Mutating an antibody against a BON domain-containing protein

An arginine stands out from a helix of our target, a BON domain-containing protein from Burkholderiaceae. An aspartate lies one turn away, and a loop and strand follow the helix. The binder facing this surface is an antibody Fv. All structures and effects here are computed, and each verdict comes from a prediction of the interface rather than an assay.

Target sequence: MPGRAEGDREQRPAATTDLSAEKTKQSVSDSAITTKVKTTLLATKDLKSTGIHVKTRNGTVNLSGSVPTKEQHQLAVDTTRSAEGVSSVNDKLKVLSR

Starting Fv: VH: QVQLQESGPGLVKPSETLSLTCTVSGFPVIDGFWHWVRQAPGKGLEWLGVIRPLLITKYNTPFTSRLTISVDTSKNQFSLKLSSVTAADTAVYYCARQYSLAFDHWGQGTLVTVSS VL: EIVLTQSPDFQSVTPKEKVTITCRASQSVDKYLHWYQQKPDQSPKLLIKHASELESGIPSRFSGSGSGTDFTLTINSLEAEDAATYYCQQTQSWPFTFGQGTKLEIK

Backbone model:
Amino acid sequence: MPGRAEGDREQRPAATTDLSAEKTKQSVSDSAITTKVKTTLLATKDLKSTGIHVKTRNGTVNLSGSVPTKEQHQLAVDTTRSAEGVSSVNDKLKVLSR
Amino acid sequence: QVQLQESGPGLVKPSETLSLTCTVSGFPVIDGFWHWVRQAPGKGLEWLGVIRPLLITKYNTPFTSRLTISVDTSKNQFSLKLSSVTAADTAVYYCARQYSLAFDHWGQGTLVTVSS
Amino acid sequence: EIVLTQSPDFQSVTPKEKVTITCRASQSVDKYLHWYQQKPDQSPKLLIKHASELESGIPSRFSGSGSGTDFTLTINSLEAEDAATYYCQQTQSWPFTFGQGTKLEIK
């Protein structure tokens, strides 16, 4: 179960700034997703993730840059898709042998 | 090449725990994304959950309280435990490997019947 | 969760004809839609991954198309061994889900 659901709100403020808060929450969510993906890729054994660029917009993770092998390419995509909060993956990684 | 094979008891009594093992050959279990899928007689495929050792374990929502997926790297196996079973859990159980997000290798499946 | 709805549920078809099976997703799955074939008493077999990529060893009469929410599996010249149940699967988001299946029989 995710942490406490909406119970952190005892009285939802019916503020006129809800639209602004929604935009800010989306930006923070994308940033958190990028961080989680980067952290997960870094923690992944046998994946040289230093050549991978990660950028998230509206829950879509764009992977670009390169990895040394086809196995690492497939691992990067599988790992990124599995990360918490990822809605979709746009895979632009290339395999560049060393 | 990569091969998966399910094993375990074919008959389980109601309220007990269904326990299955998938033996993997040709690929290290520690390095893969491993799934369990089941199929009730005459029905479609139902995804149960996934393990990527040391990174992720996820279960399909109806099973979050009853399902445990685990790994034994020394035997190159991953396993399923489903507690408190009923007749609705009677199915063929498959293990499968995720590769590039698709399931490219499947075990041959094992029927588990839940019956008194 | 993302629901995949296949059409038709069942189709009786004549050999050599073109067969089309559709899969509709309740929300976008981008290209992460895969097709499996399951013959009686067998495990599923991957046919098409990423909407349109034919898996190695699968006959070229099979093809896939679509993206987003609407997907099609096509068998261009049906053969007798193609009698089976076909499933689409999405892997865009957790939980991964399958369509309800389309059973093809030979007339």

Numbering is sequential along each chain. Antibody residues are marked VH or VL, and unmarked residues belong to the target. Each trial is compared with the parent, the best design so far.

Trial 1 combines VH F33Y in CDR-H1 with VH L101D in CDR-H3. The phenylalanine rests on Asp78, Thr79 and Ser82, while the leucine lies against Val77 and Arg81 and hydrogen-bonds to Asp78 through its backbone. The pair ranks worse and yields no reliable pose. Repulsion between the new aspartate and Asp78 is plausible, but either mutation could be responsible.

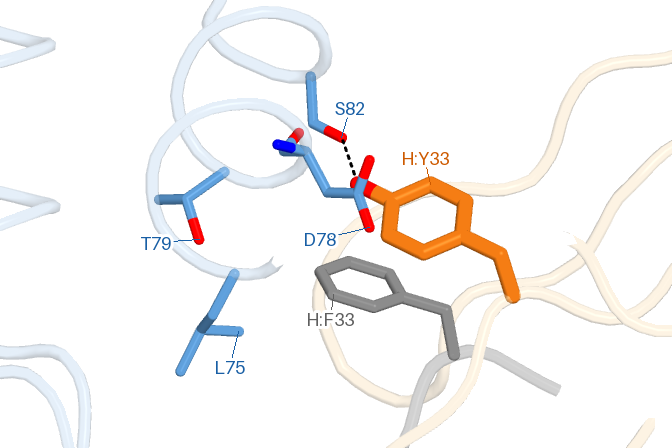
VH F33Y, with the old side chain gray, the new one orange, and target Leu75, Asp78, Thr79 and Ser82 blue. Each close-up shows one of several predicted models, with close polar atoms joined by dashes; the text goes by what most predictions agree on, which may be fewer bonds.

Trial 2 makes VH S100R in CDR-H3, where the serine's backbone bonds to Asp78. The mutation is predicted to be damaging. The pose is uncertain, but a long, positive side chain may fit poorly so close to the helix.

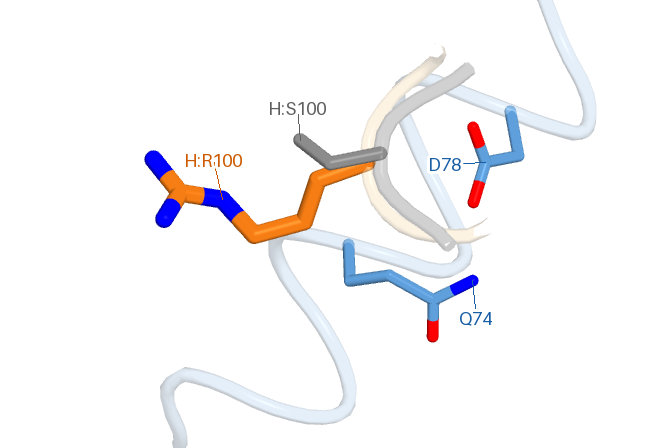
VH S100R beside target Gln74 and Asp78.

In trial 3, VL T91D replaces a CDR-L3 threonine whose backbone bonds to Arg81. It ranks worse. Aspartate often pairs well with arginine, but proximity does not guarantee a salt bridge, and there is no dependable pose to explain the loss.

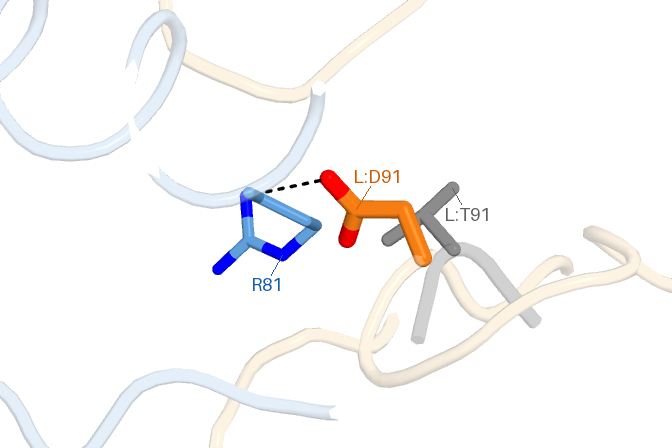
VL T91D beside target Arg81.

Trial 4, VH S100K, returns to the serine that holds Asp78 by its backbone. This variant is predicted to bind more weakly and has no settled pose. Lysine and arginine together suggest trouble with length, positive charge or both.

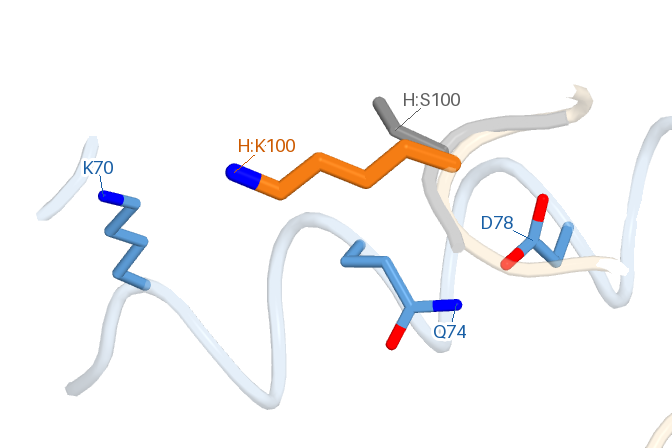
VH S100K with target Lys70, Gln74 and Asp78.

Trial 5 pairs VH Y99F with VL S93R. The CDR-H3 tyrosine leans on Gln74 and hydrogen-bonds to it, while the CDR-L3 serine only grazes Arg81. The mutations are predicted to be tolerated, and the parent stays. Phenylalanine keeps the packing without the bond, arginine brushes Arg81 and Ser87, and VL Phe96 now meets Arg81. The tyrosine hydroxyl seems dispensable.

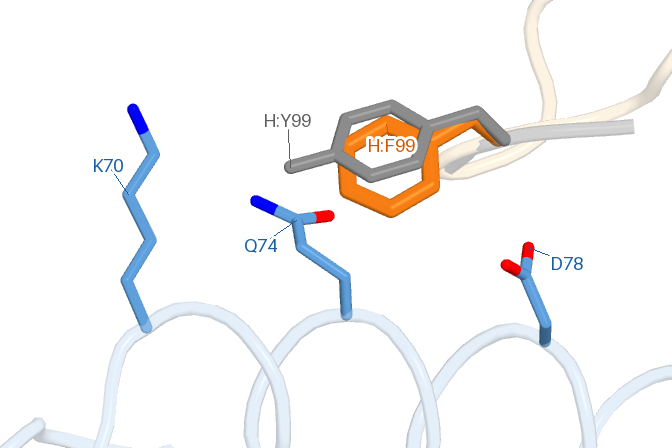
VH Y99F with target Lys70, Gln74 and Asp78.

Trial 6 joins VH S100R, at the backbone contact with Asp78, to VL W94E, which replaces a CDR-L3 tryptophan lying against Ser82. The design ranks worse and cannot be placed reliably. Since the arginine alone already ranks worse, the glutamate's effect is unknown.

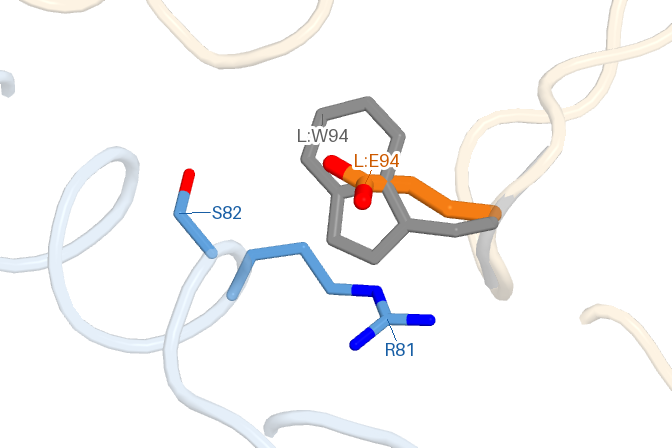
VL W94E, laid onto the parent's pose, near target Arg81 and Ser82.

Trial 7 makes VH R52A in CDR-H2, where the arginine lightly touches Thr44 and Lys45. The variant ranks far better and becomes the parent. Alanine only grazes Ser82, but VH Phe33 gains Leu75 and VH Leu54 settles against Thr40 and Ala43, while VH Ile56 eases off Ser82. Removing a bulky, positive group near Lys45 probably lets the neighbouring hydrophobic residues seat themselves.

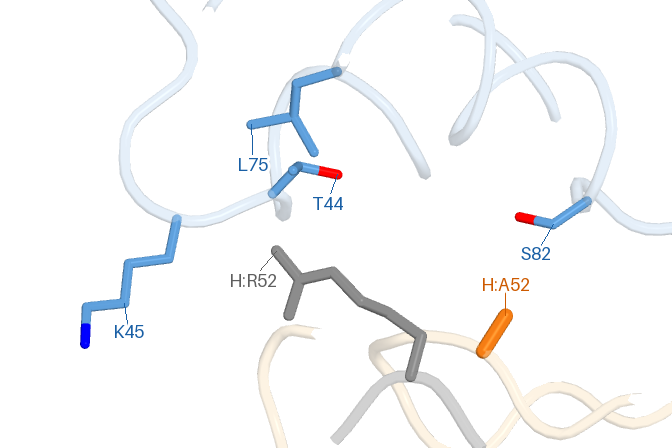
VH R52A with target Thr44, Lys45, Leu75 and Ser82.

Trial 8 changes that alanine near Ser82 and the leucine on Thr40 and Ala43, through VH A52V and VH L54I. Predicted binding is far weaker, and no trustworthy pose emerges. Both new side chains branch next to the backbone and may crowd CDR-H2, although their effects cannot be separated.

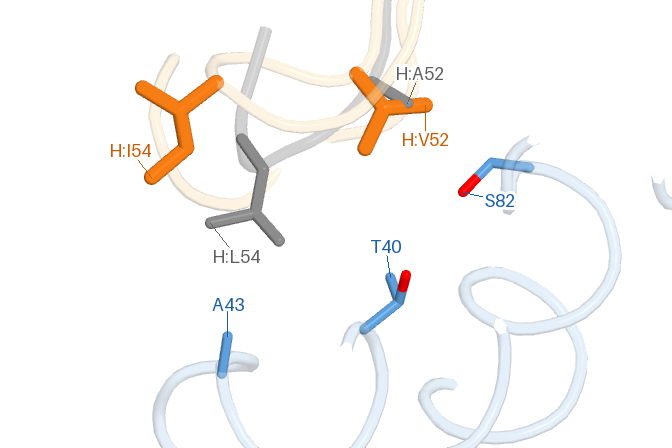
VH A52V and VH L54I, laid onto the parent's pose, near target Thr40, Ala43 and Ser82.

Trial 9 combines VL T91Q and VL Q92D. Both original residues bond to Arg81 through their backbones, and VL Gln92 also rests on Ser88. The pair ranks far worse. Both bonds give way to glancing contacts, and VH Leu54 loses Thr40. The original side chains may help hold the CDR-L3 backbone in position for Arg81.

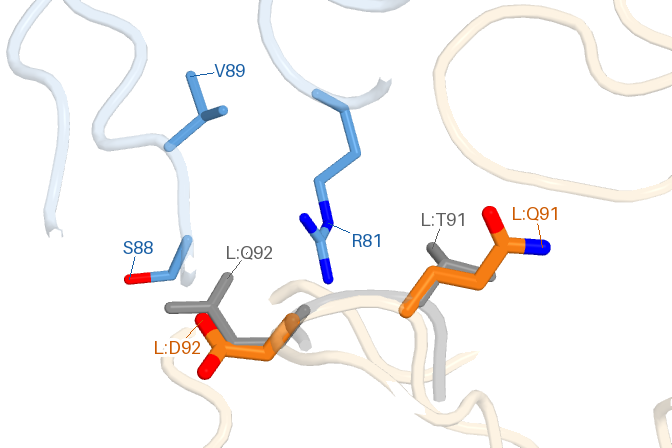
VL T91Q and VL Q92D with target Arg81, Ser88 and Val89.

In trial 10, VH L101R replaces the leucine lying across Val77, Asp78 and Arg81. It is predicted to be severely damaging. Arginine keeps the Val77 contact and the backbone bond to Asp78, but brings its charge close to Arg81, so repulsion is the likely cause. The bond to Gln74 also passes from VH Tyr99 to VH Ser100.

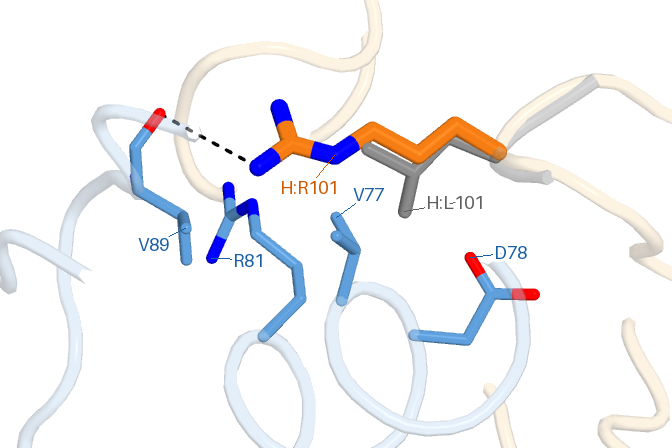
VH L101R among target Val77, Asp78, Arg81 and Val89.

Trial 11 makes VH Y99S and VH L101S, replacing the tyrosine on Gln74 and that same leucine. The pair is predicted to be advantageous, and both are carried forward. VH Ser101 keeps the backbone bond and adds side-chain hydrogen bonds to Asp78 and Arg81, while VH Ser99 merely brushes Asp78. VH Ser100 takes over Gln74, VL Tyr32 reaches Val77, and VH Gln98 stops packing against Asp78. A small hydroxyl can serve both opposite charges, which may explain the gain, though neither mutation is tested alone.

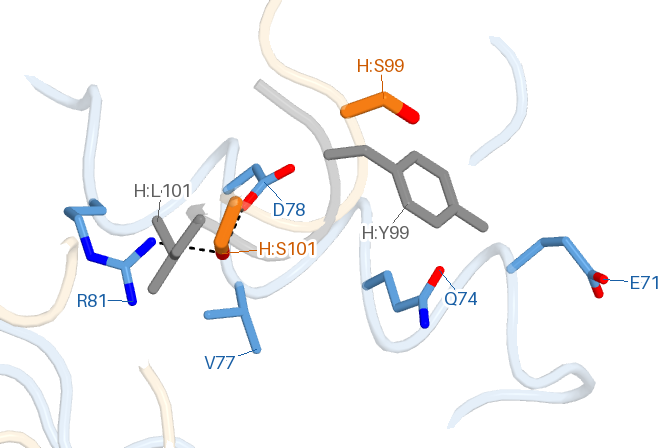
VH Y99S and VH L101S with target Gln74, Val77, Asp78 and Arg81.

Trial 12 pairs VH F33W with VL S93T. The phenylalanine covers Leu75, Asp78, Thr79 and Ser82, and the serine now rests on Ser88. The ranking hardly moves, so neither is kept. Tryptophan retains most of the packing and bonds to Ser82, while threonine skims Ser87 and Ser88. VH Leu54 loses Ala43 and VH Ser100 its bond to Gln74, perhaps offsetting any benefit.

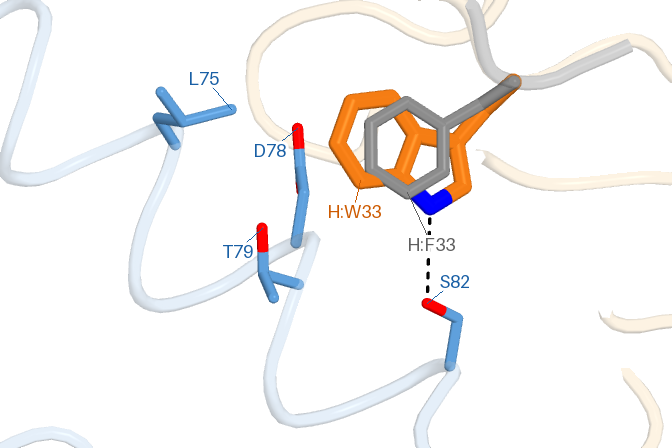
VH F33W against target Leu75, Asp78, Thr79 and Ser82.

Trial 13, VH S100D, alters the serine now bonded to Gln74 and Asp78. It is predicted to be tolerated, leaving the parent unchanged. Aspartate preserves those contacts. Elsewhere VH Gln98 regains its Asp78 packing, VL Tyr32 leaves Val77, and VL Gln92 loses its bond to Arg81. A short polar residue seems sufficient here, even an acidic one.

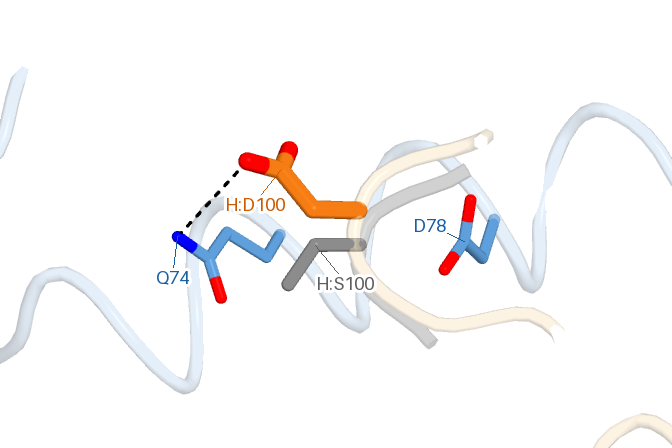
VH S100D beside target Gln74 and Asp78.

Trial 14 makes VL S93D at the serine resting on Ser88. It ranks about level with the parent and is set aside. Aspartate only skims Ser87 and Ser88, suggesting that the lost packing matters little.

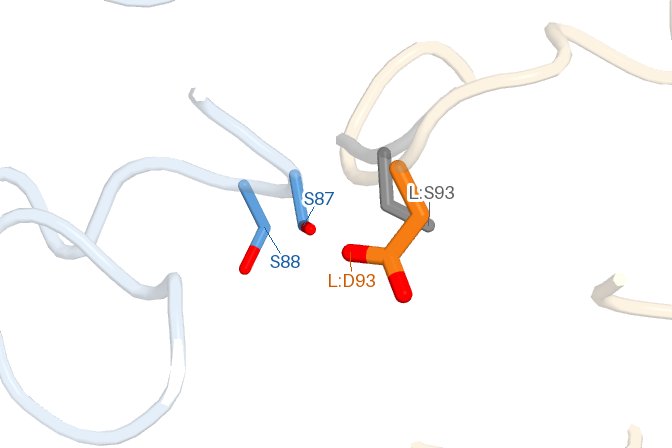
VL S93D beside target Ser87 and Ser88.

Trial 15 combines VH F33N, at the ring covering the helix, with VH I56S, at a CDR-H2 isoleucine loosely touching Thr40 and Ser82 through Glu84. The variant is predicted to bind far more weakly. Both new residues hydrogen-bond to Ser82 and VL Tyr32 meets Asp91, but the ring's packing disappears and VH Leu54 leaves Thr40 and Ala43. The polar bonds probably cannot repay the lost packing.

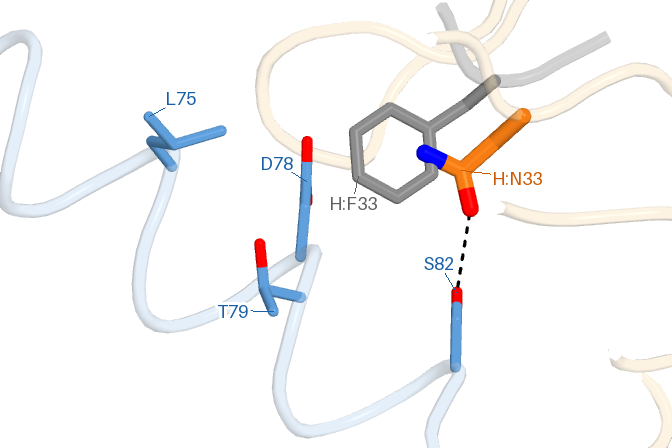
VH F33N against target Leu75, Asp78, Thr79 and Ser82.

Trial 16 makes VH K58R and VH Q98L. The CDR-H2 lysine lies on Ser82 and bonds to the backbones of Ala83 and Val86, while the CDR-H3 glutamine bonds to Asp78. The design is predicted to bind more tightly and becomes the parent. Arginine bonds to the backbones of Arg81, Ala83 and Val86, leucine presses against Asp78, and VL Gln92 loses its bond to Arg81. Arginine's broad, hydrogen-donating tip may suit the carbonyls at the helix end, but the credit belongs to the pair.

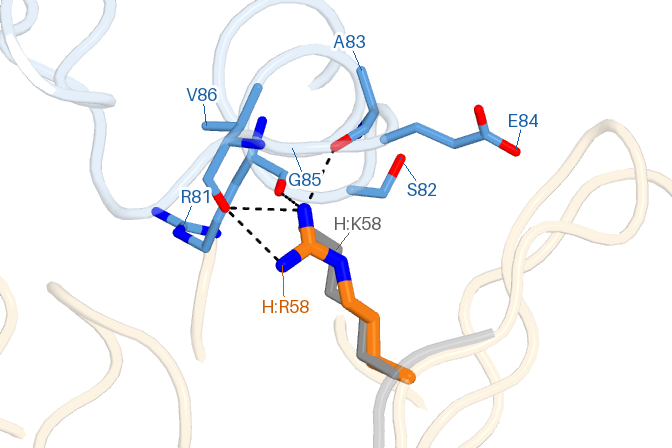
VH K58R beside target Arg81 through Val86.

Trial 17 pairs VH P28S in CDR-H1 with VL D30N in CDR-L1, neither site being in steady contact with the target. Predicted binding is about the same, and the parent stays. The replacements also make no lasting contact, which probably explains the result.

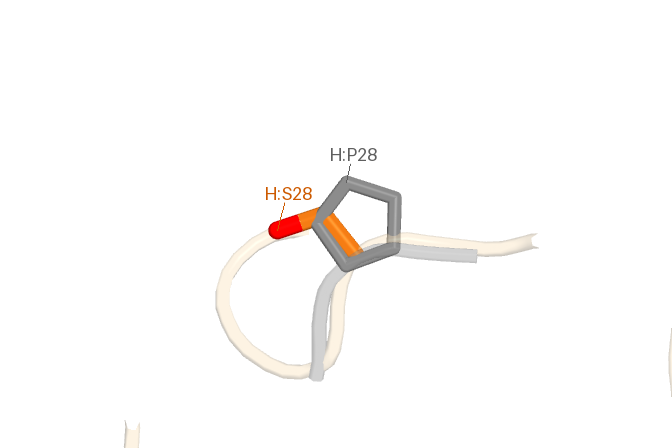
VH P28S, with no target residue close enough to draw.

Trial 18 combines VH L55G in CDR-H2 with VL D30N, again at residues without a stable target partner. Both together are predicted to be tolerated, and neither is kept. The new residues stay disengaged, so these sites appear peripheral.

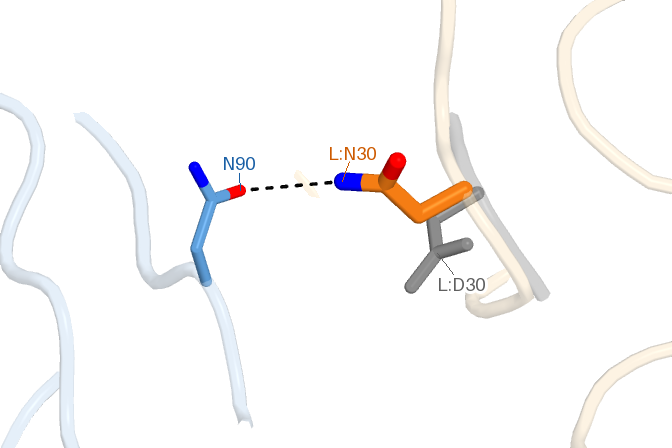
VL D30N near target Asn90.

The best design overall is that of trial 16, which ranks far better than the start and has a confidently predicted interface. It carries R52A, K58R, Q98L, Y99S and L101S, all in VH.

Final Fv: VH: QVQLQESGPGLVKPSETLSLTCTVSGFPVIDGFWHWVRQAPGKGLEWLGVIAPLLITRYNTPFTSRLTISVDTSKNQFSLKLSSVTAADTAVYYCARLSSSAFDHWGQGTLVTVSS VL: EIVLTQSPDFQSVTPKEKVTITCRASQSVDKYLHWYQQKPDQSPKLLIKHASELESGIPSRFSGSGSGTDFTLTINSLEAEDAATYYCQQTQSWPFTFGQGTKLEIK

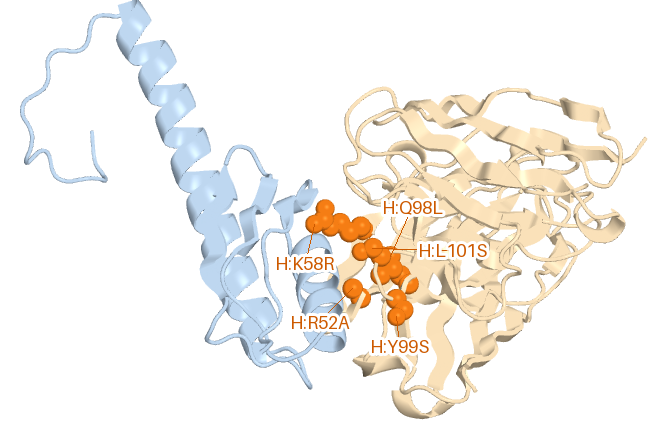
The final complex, with the target pale blue, the binder pale orange and side chains that differ from the start as orange spheres.

The predictions favor a binder built around Asp78 and Arg81. Small polar residues suit VH 100 and VH 101, bonding to that pair and to Gln74, with leucine at VH 98 against Asp78. VL Thr91 offers Arg81 its backbone, while the aromatic VL Trp94 and VL Phe96 lie against it. An aromatic ring at VH 33 covers the helix, and alanine at VH 52 appears to let VH Leu54 reach Thr40 and Ala43. VH Arg58 holds the backbone at the helix end, and VH Asp31 forms a salt bridge with Lys45.

The predictions disfavor long, positive side chains at VH 52, VH 100 and VH 101, and aspartate at VL 91. Paired mutations also caution against acid at VH 101, losing the VH 33 ring, branching next to the backbone at VH 52 and VH 54, and changing VL 91 and VL 92 together.